Changing a nanobody against a Flavobacteriales polysaccharide deacetylase family protein

The target is a polysaccharide deacetylase family protein from Flavobacteriales.

Target sequence, possibly a single domain: MKGPKSRAVWPAHIPRWFHPLLQWWWPGTQWATEASQAVHLTFDDGPHPEITPWVLDQLQAHQMTATFFVLGAAAQSHSDVIKLTIAQGHAVGGHTMNHEHGWHTDTAAYVQSAKTSMGVGHDGRSLFRPPFGKITRTQCLALLPYAQIVMWDVLSGDYAVNGNRGEEIVLRRLKRHTRPGSIVVFHDNEKCGATIKKVLPEYLLWLQQKGWTSTHLEAKVSAHD

Starting nanobody, numbered sequentially rather than by an antibody scheme: QVQLVESGGGSVQAGGSLRLSCVASGDISSNWLLGWFRQAPGKEREGVAALEVNGGYKYYADSVKGRFTVSLDNAKNTVYLQMNSLKPEDTALYYCAAFDTLLFAESPEGLGSYWGQGTQVTVSA

The two are predicted to dock like this:
Amino acid sequence: MKGPKSRAVWPAHIPRWFHPLLQWWWPGTQWATEASQAVHLTFDDGPHPEITPWVLDQLQAHQMTATFFVLGAAAQSHSDVIKLTIAQGHAVGGHTMNHEHGWHTDTAAYVQSAKTSMGVGHDGRSLFRPPFGKITRTQCLALLPYAQIVMWDVLSGDYAVNGNRGEEIVLRRLKRHTRPGSIVVFHDNEKCGATIKKVLPEYLLWLQQKGWTSTHLEAKVSAHD
Amino acid sequence: QVQLVESGGGSVQAGGSLRLSCVASGDISSNWLLGWFRQAPGKEREGVAALEVNGGYKYYADSVKGRFTVSLDNAKNTVYLQMNSLKPEDTALYYCAAFDTLLFAESPEGLGSYWGQGTQVTVSA
């Protein structure tokens, strides 16, 4: 098959009955939580000097917290945005230094990039999300002592919007699949900024109408042990 | 391109044994996971057991550990599920599935590449 190798098209929703197999193959990975009245909004590829602060304002207006998986290079360029994010009660995790693809990066280089992108965790471990959701089992095992690896069960698809109904499609997917304990993925980068500015305000209002909030994630001891 | 055909289901009394077979037609590469899932009426599907084609890693759901064994016969392109000490709670439609670990996210369903049609297992008290 010679089509786009890294279509990178994860499904919009990963059913909870499939999570145990994924956790077996990638030990210690987290795909959802047991929260009953909260979801976990997550934002990848930031910080962005304009888009990330806008996201923070939206979350604050709804009294919600979230988790931001940052590129190490962007964090070095925008440390003021990182400090603001933390000061407002959100969690910050790593997303490699330069958005490295796990399947195309040797294990030692990947692990070093991942660790450098993470800060010091509260429990000696930090939150980490693999770019593209692509990590080898060997990379995963090597990161376990240093990271709670966070995946997801709901992918917004904000990176794939084209045409004049794309935002409506993103919002419909979110409303269809979001439920308590969901880990939901957005991107606070230049490419996705216009889409999330249209989608996020209505989605946050919808969450509140359902009686749900968003809380940040915390690094935990691996459940597979 | 890959087709999976399950067989070996049937009825058995509690405490009995059955062996399910899943024959894969097509090209199964070393990057694949082969596994068994089950779904009882009115319940969600659940994973039962799986193995890595190229390695020794095997997965078992907690509810079946020590009772079920998954194995692969590469020469016959066949994955087996040996089910011992069967309980009424094991009654379900059992599916064989194959997953390309390099393409997990590319399937139309996004969870797996290929699924069989299922074979019924019924365990009477």

All structures, and the effect of each change on binding, are computed rather than measured.

1. The nanobody receives L102F, A105S and L111V in its CDR3 loop. Originally, L102 rests on target W103, A105 grazes target K134, and L111 lies against target P15 and F18. The variant underperforms the starting design in silico and is dropped. F102 and S105 keep their partners, but the nanobody shifts and V111 only brushes target A8. Valine may be too short for the hydrophobic patch, although its effect is not isolated.

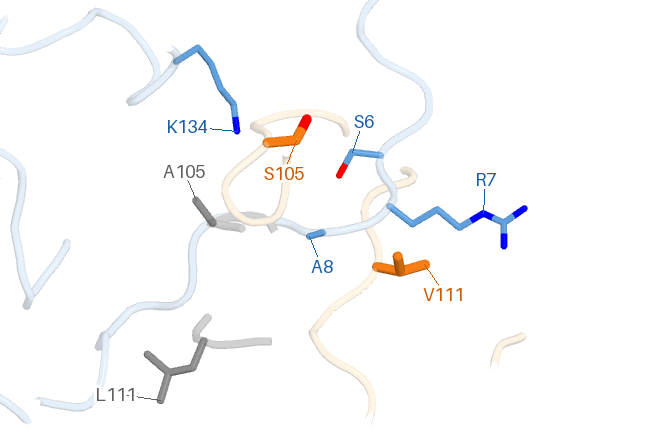
A105S and L111V near target A8 and K134, with the old binder laid onto the new pose, old side chains gray, new ones orange and target residues blue. Throughout, dashed lines are the polar contacts of just the one model drawn; the description keeps to bonds found in a majority of the models.

2. A50S alters a CDR2 residue that lightly touches target L21 and W24, while L103I alters a CDR3 residue at the edge of target W103. The pair is predicted to be highly deleterious and is discarded. No reliable binding pose emerges, so contacts cannot show whether the added hydroxyl or the altered branching is responsible.

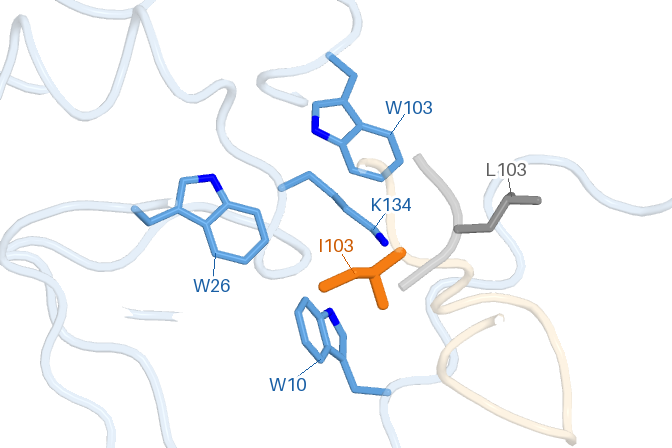
L103I near target W103 and K134, with the variant laid onto the earlier pose.

3. F104D replaces a CDR3 ring that lies against target W26 with a short, negatively charged side chain. The modelled interaction gets weaker, and F104 stays. The variant cannot be placed with confidence, but aspartate is plausibly a poor substitute for a nonpolar ring beside tryptophan.

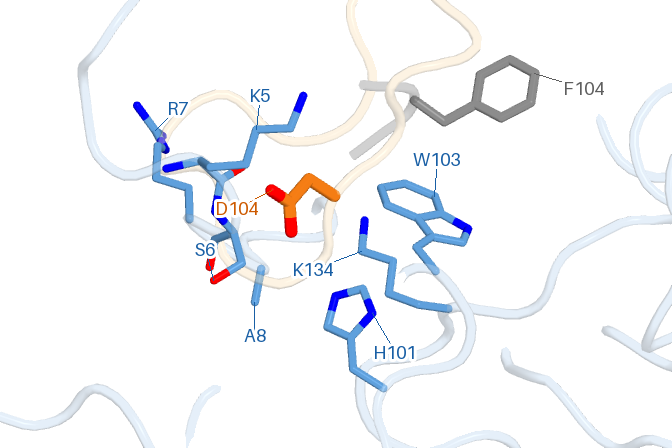
F104D, overlaid on the earlier pose, near target R7, W103 and K134.

4. L33F enlarges a CDR1 side chain that sits against target W24 and W25. This variant is expected to be a weaker binder, so leucine is retained. The nanobody moves, and F33 meets target L21 instead. The rigid ring probably cannot fit against the tryptophans as leucine does.

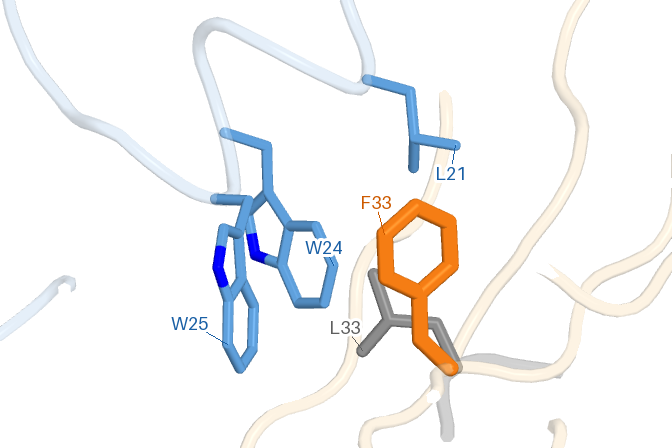
L33F with target L21, W24 and W25.

5. F104Y adds a hydroxyl to the ring touching target W26, and L111I reshapes the side chain on target P15 and F18. The modelled interaction gets much weaker, and neither change is kept. Both look conservative, and without a dependable pose the size of the loss is unexplained.

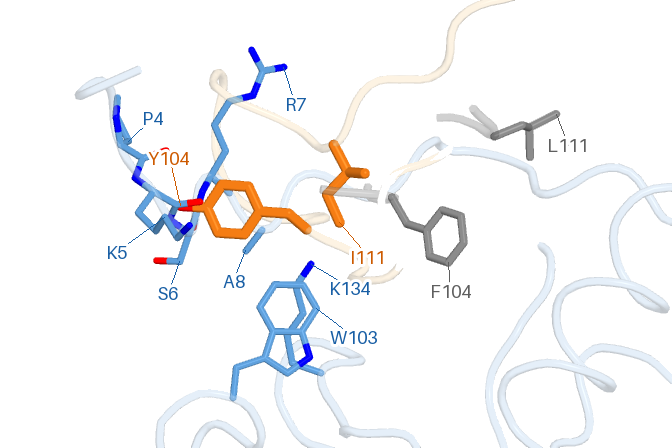
F104Y and L111I, overlaid on the earlier pose, near target S6, A8, W103 and K134.

6. F104Y is now paired with L51I in CDR2. In the working design, still the starting sequence, F104 contacts target W26 and L51 skims target W24. The variant underperforms greatly in silico and is set aside, again with no trustworthy pose. Suspicion falls on the hydroxyl shared with variant 5, which would be costly to bury without a partner, but tyrosine is not tested alone.

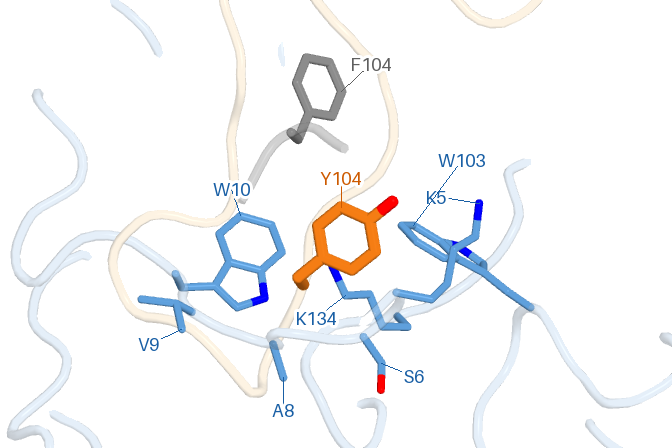
F104Y, overlaid on the earlier pose, near target V9, W10 and K134.

7. Y57W enlarges a CDR2 ring lying on target W24 and R137, and F104P removes the ring on target W26. Together they are predicted to be harmful and are not adopted. W57 holds only target W24, while P104 grazes target F132 and K134. Binder L103 gains a backbone hydrogen bond to target K134, and binder E106 reaches target W152 but also nears the like charge of target D44. Lost aromatic packing and charge repulsion may outweigh the gains.

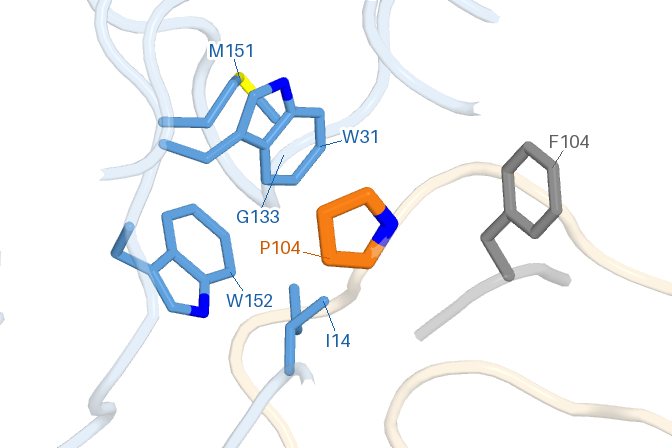
F104P near target I14, W31, M151 and W152, with the old binder laid onto the new pose.

8. Y57H shrinks the ring on target W24 and R137, while A105G removes a methyl group that brushes target K134. The variant outperforms the start in silico and becomes the working design. H57 and G105 touch the target only lightly, but the pose changes. Binder F104 gains a backbone hydrogen bond to target K134, and binder E106 and S107 meet target W31 and P11, respectively. Binder Y59 leaves target L21, and binder L111 leaves target F18. Glycine's flexibility may let CDR3 settle better, though H57 could also contribute.

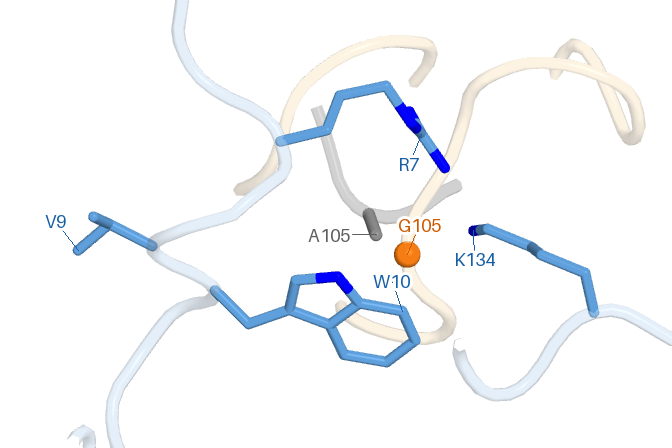
A105G with target R7, V9, W10 and K134.

9. E52S, H57R and L102S are made together. Beforehand, E52 lies on target W25, H57 skims target W24 and R137, and L102 rests on target W103. The combination is predicted to be beneficial and is carried forward. The serines make only light contact, whereas R57 presses against target W24 and R137 despite the latter's positive charge. In the shifted pose, binder E106 and S107 trade their contacts with target W31 and P11 for main-chain hydrogen bonds with target V9. Smaller side chains may make room for this pairing.

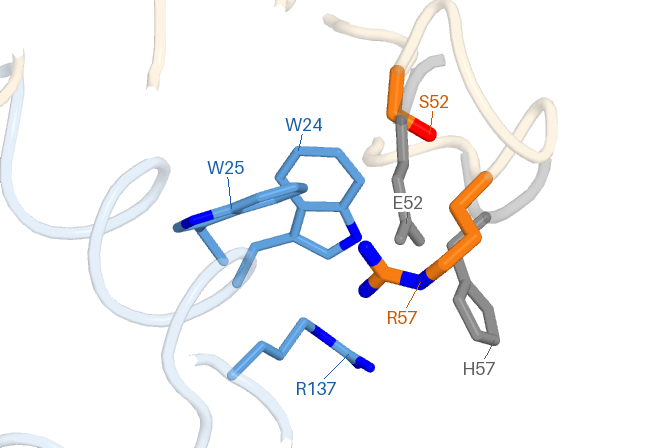
H57R and E52S with target W24, W25 and R137.

10. G56D changes a CDR2 residue with no lasting target contact, and T101P changes a CDR3 residue resting on target W25. The variant is expected to be a weaker binder, so the working design stands. D56 finds no steady partner and P101 keeps target W25, while binder L111 loses target L22. Both changes restrict the backbone, which might disturb the loops, but the contacts do not single out either.

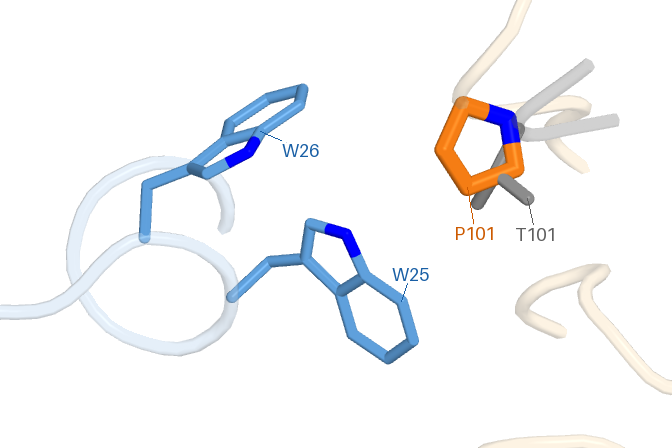
T101P beside target W25 and W26.

11. F99L, P108Q and L111Y all fall in CDR3. F99 contacts target F18 and L21, P108 contacts target V9, and L111 by now lies among target W10, F18 and L22. The modelled interaction gets weaker, and the set is dropped. L99 retains only target F18, Q108 loses steady contact, and Y111 merely grazes target R7, A8 and V9. The nanobody shifts, losing its main-chain bonds to target V9 and a salt bridge from binder E106 to target K134. New packing elsewhere apparently cannot compensate.

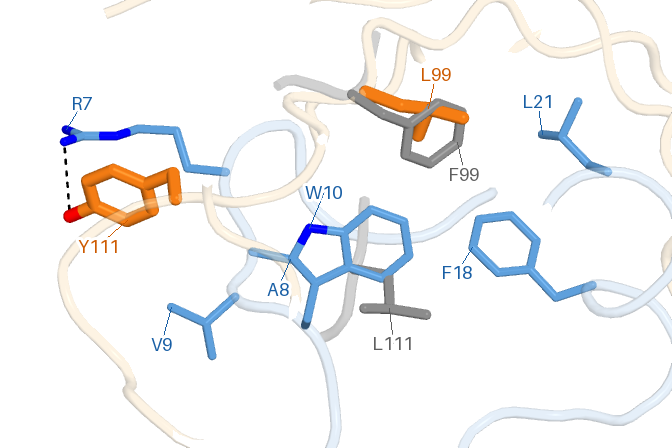
L111Y and F99L near target V9, W10, F18 and L21, with the old binder laid onto the new pose.

12. K58T, at a CDR2 residue just touching target W24, is combined with T101P, at the residue on target W25. The pair is predicted to be helpful and enters the working design. T58 forms a backbone hydrogen bond to target W24, and P101 spans target W25 and W26. As the pose adjusts, binder S52 settles on target W25 and binder F99 exchanges target L21 for L22 and W26, although binder R57 leaves target W24. Proline's ring suits tryptophan faces, yet variant 10 suggests that any benefit depends on the accompanying change.

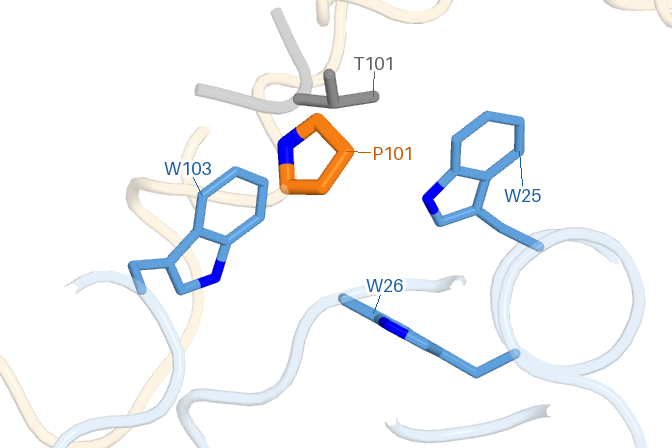
T101P with target W25, W26 and W103.

13. The next changes are F99Y, L103F and L111F. F99 sits among target F18, L22 and W26, L103 makes a backbone hydrogen bond to target K134, and L111 touches target I14. The variant is expected to be a far weaker binder and is discarded. Y99 keeps only target F18, F103 loses the hydrogen bond, and F111 moves to target F18. Binder E106 also loses its backbone bond to target Y159. The added bulk may crowd a closely fitted loop.

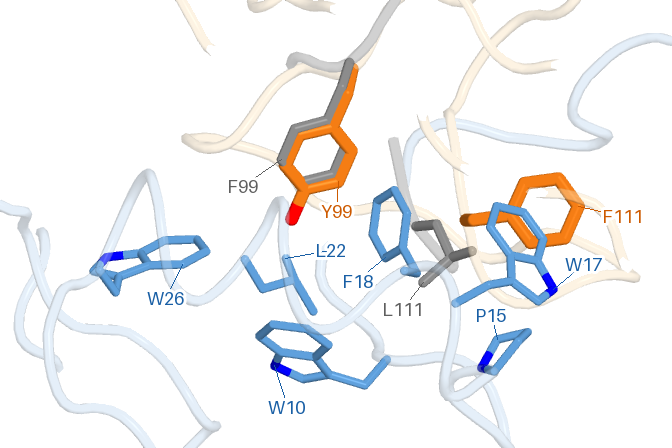
L111F and F99Y near target F18, L22 and W26, with the old binder laid onto the new pose.

14. L34M in CDR1 and S113A in CDR3 alter residues with no persistent target contact. They are predicted to be neutral and are not carried forward. M34 still has no steady partner, A113 brushes target K5, S6 and F18, and binder L111 gains target W10. These mild changes seem too peripheral to matter.

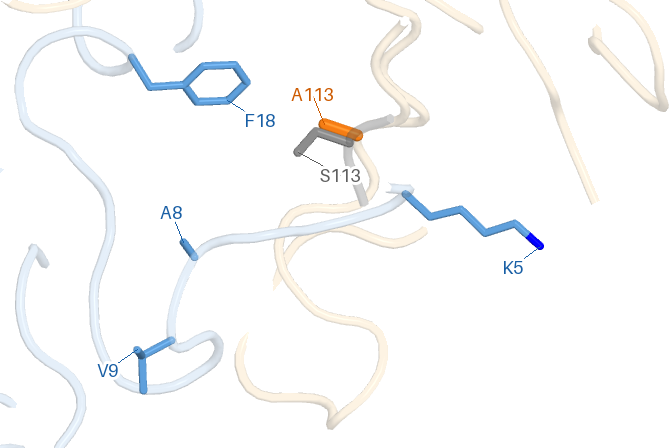
S113A near target K5, A8, V9 and F18.

15. P101V replaces the proline on target W25 and W26. F104L replaces a ring now surrounded by target I14, W26, W31, M151 and W152. The pair is predicted to be very harmful, and neither is kept. The pose shifts, V101 holds only target W25, and L104 packs only against target W26, though its backbone bond to target K134 survives. Binder F99 loses target W26, and binder E106 loses its main-chain bond with target F132. Leucine probably underfills the pocket, but losing proline may matter too.

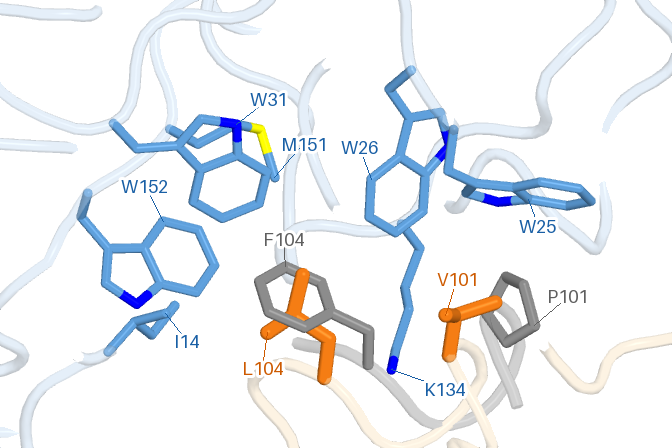
F104L and P101V among target I14, W25, W26, W31, M151 and W152.

16. S102K lengthens a residue that touches target W103 and makes a backbone hydrogen bond to target K134, while S113N alters one without a steady partner. The variant underperforms in silico, so both serines stay. K102 still meets target W103 but loses the hydrogen bond, and in the altered pose binder F99 and P101 leave target W26. A long, positive side chain near target K134 may displace the loop.

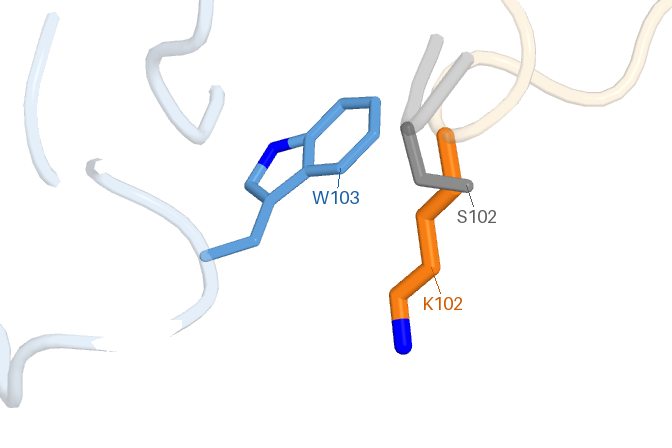
S102K beside target W103.

17. L103A trims a CDR3 residue that hydrogen-bonds to target K134 through its backbone. The modelled interaction gets stronger, and the change is kept. A103 preserves the bond, and binder P101 now also reaches target W103. Because this change stands alone, the gain belongs to it; removing an apparently dispensable side chain probably lets the loop sit closer.

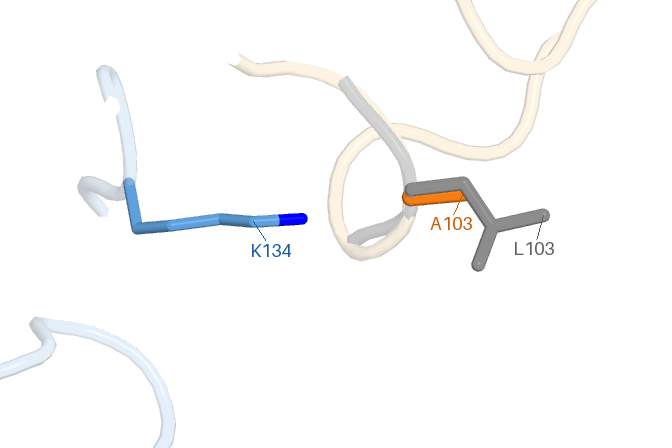
L103A beside target K134.

Variant 17 is the best design overall, carrying E52S, Y57R (by way of histidine), K58T, T101P, L102S, L103A and A105G. It is expected to be a much stronger binder than the start, and its interface is predicted with confidence.

Final sequence: QVQLVESGGGSVQAGGSLRLSCVASGDISSNWLLGWFRQAPGKEREGVAALSVNGGRTYYADSVKGRFTVSLDNAKNTVYLQMNSLKPEDTALYYCAAFDPSAFGESPEGLGSYWGQGTQVTVSA

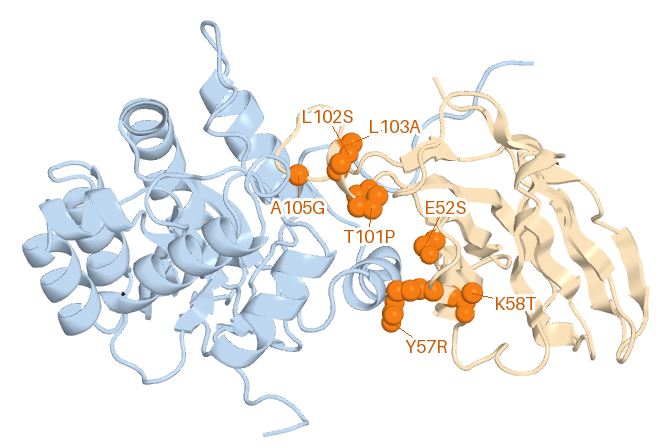
The whole final complex, with the target pale blue, the binder pale orange and side chains that differ from the start as orange spheres.

The predictions favor a binder that covers the target's hydrophobic stretch from W17 to W26 with closely fitting, largely nonpolar side chains. Nanobody framework residues F37 and W115 lie on target W17 and F18. Binder L33 meets target W24 and W25, supported by S52, R57, Y59 and the backbone of T58 in CDR2. In CDR3, F99 covers target F18, L22 and W26, P101 lies against target W25, W26 and W103, and L111 contacts target I14 and F18.

They also favor phenylalanine at binder position 104, filling the pocket of target I14, W26, W31, M151 and W152. Small residues at 102, 103 and 105 flank it, apparently helping the loop's backbone bond to target K134. Binder E106 hydrogen-bonds with target F132, Y159 and H187 despite nearby target D44, although it, like the framework, is never varied.

On the binder, the predictions argue against replacing F104, enlarging L33, or adding bulk at 102 and 103. Every variant altering F99 or L111 also fares worse, though always with other changes present. Even on this aromatic surface, the models prefer a compact loop that preserves F99 and F104 to one with additional aromatic rings.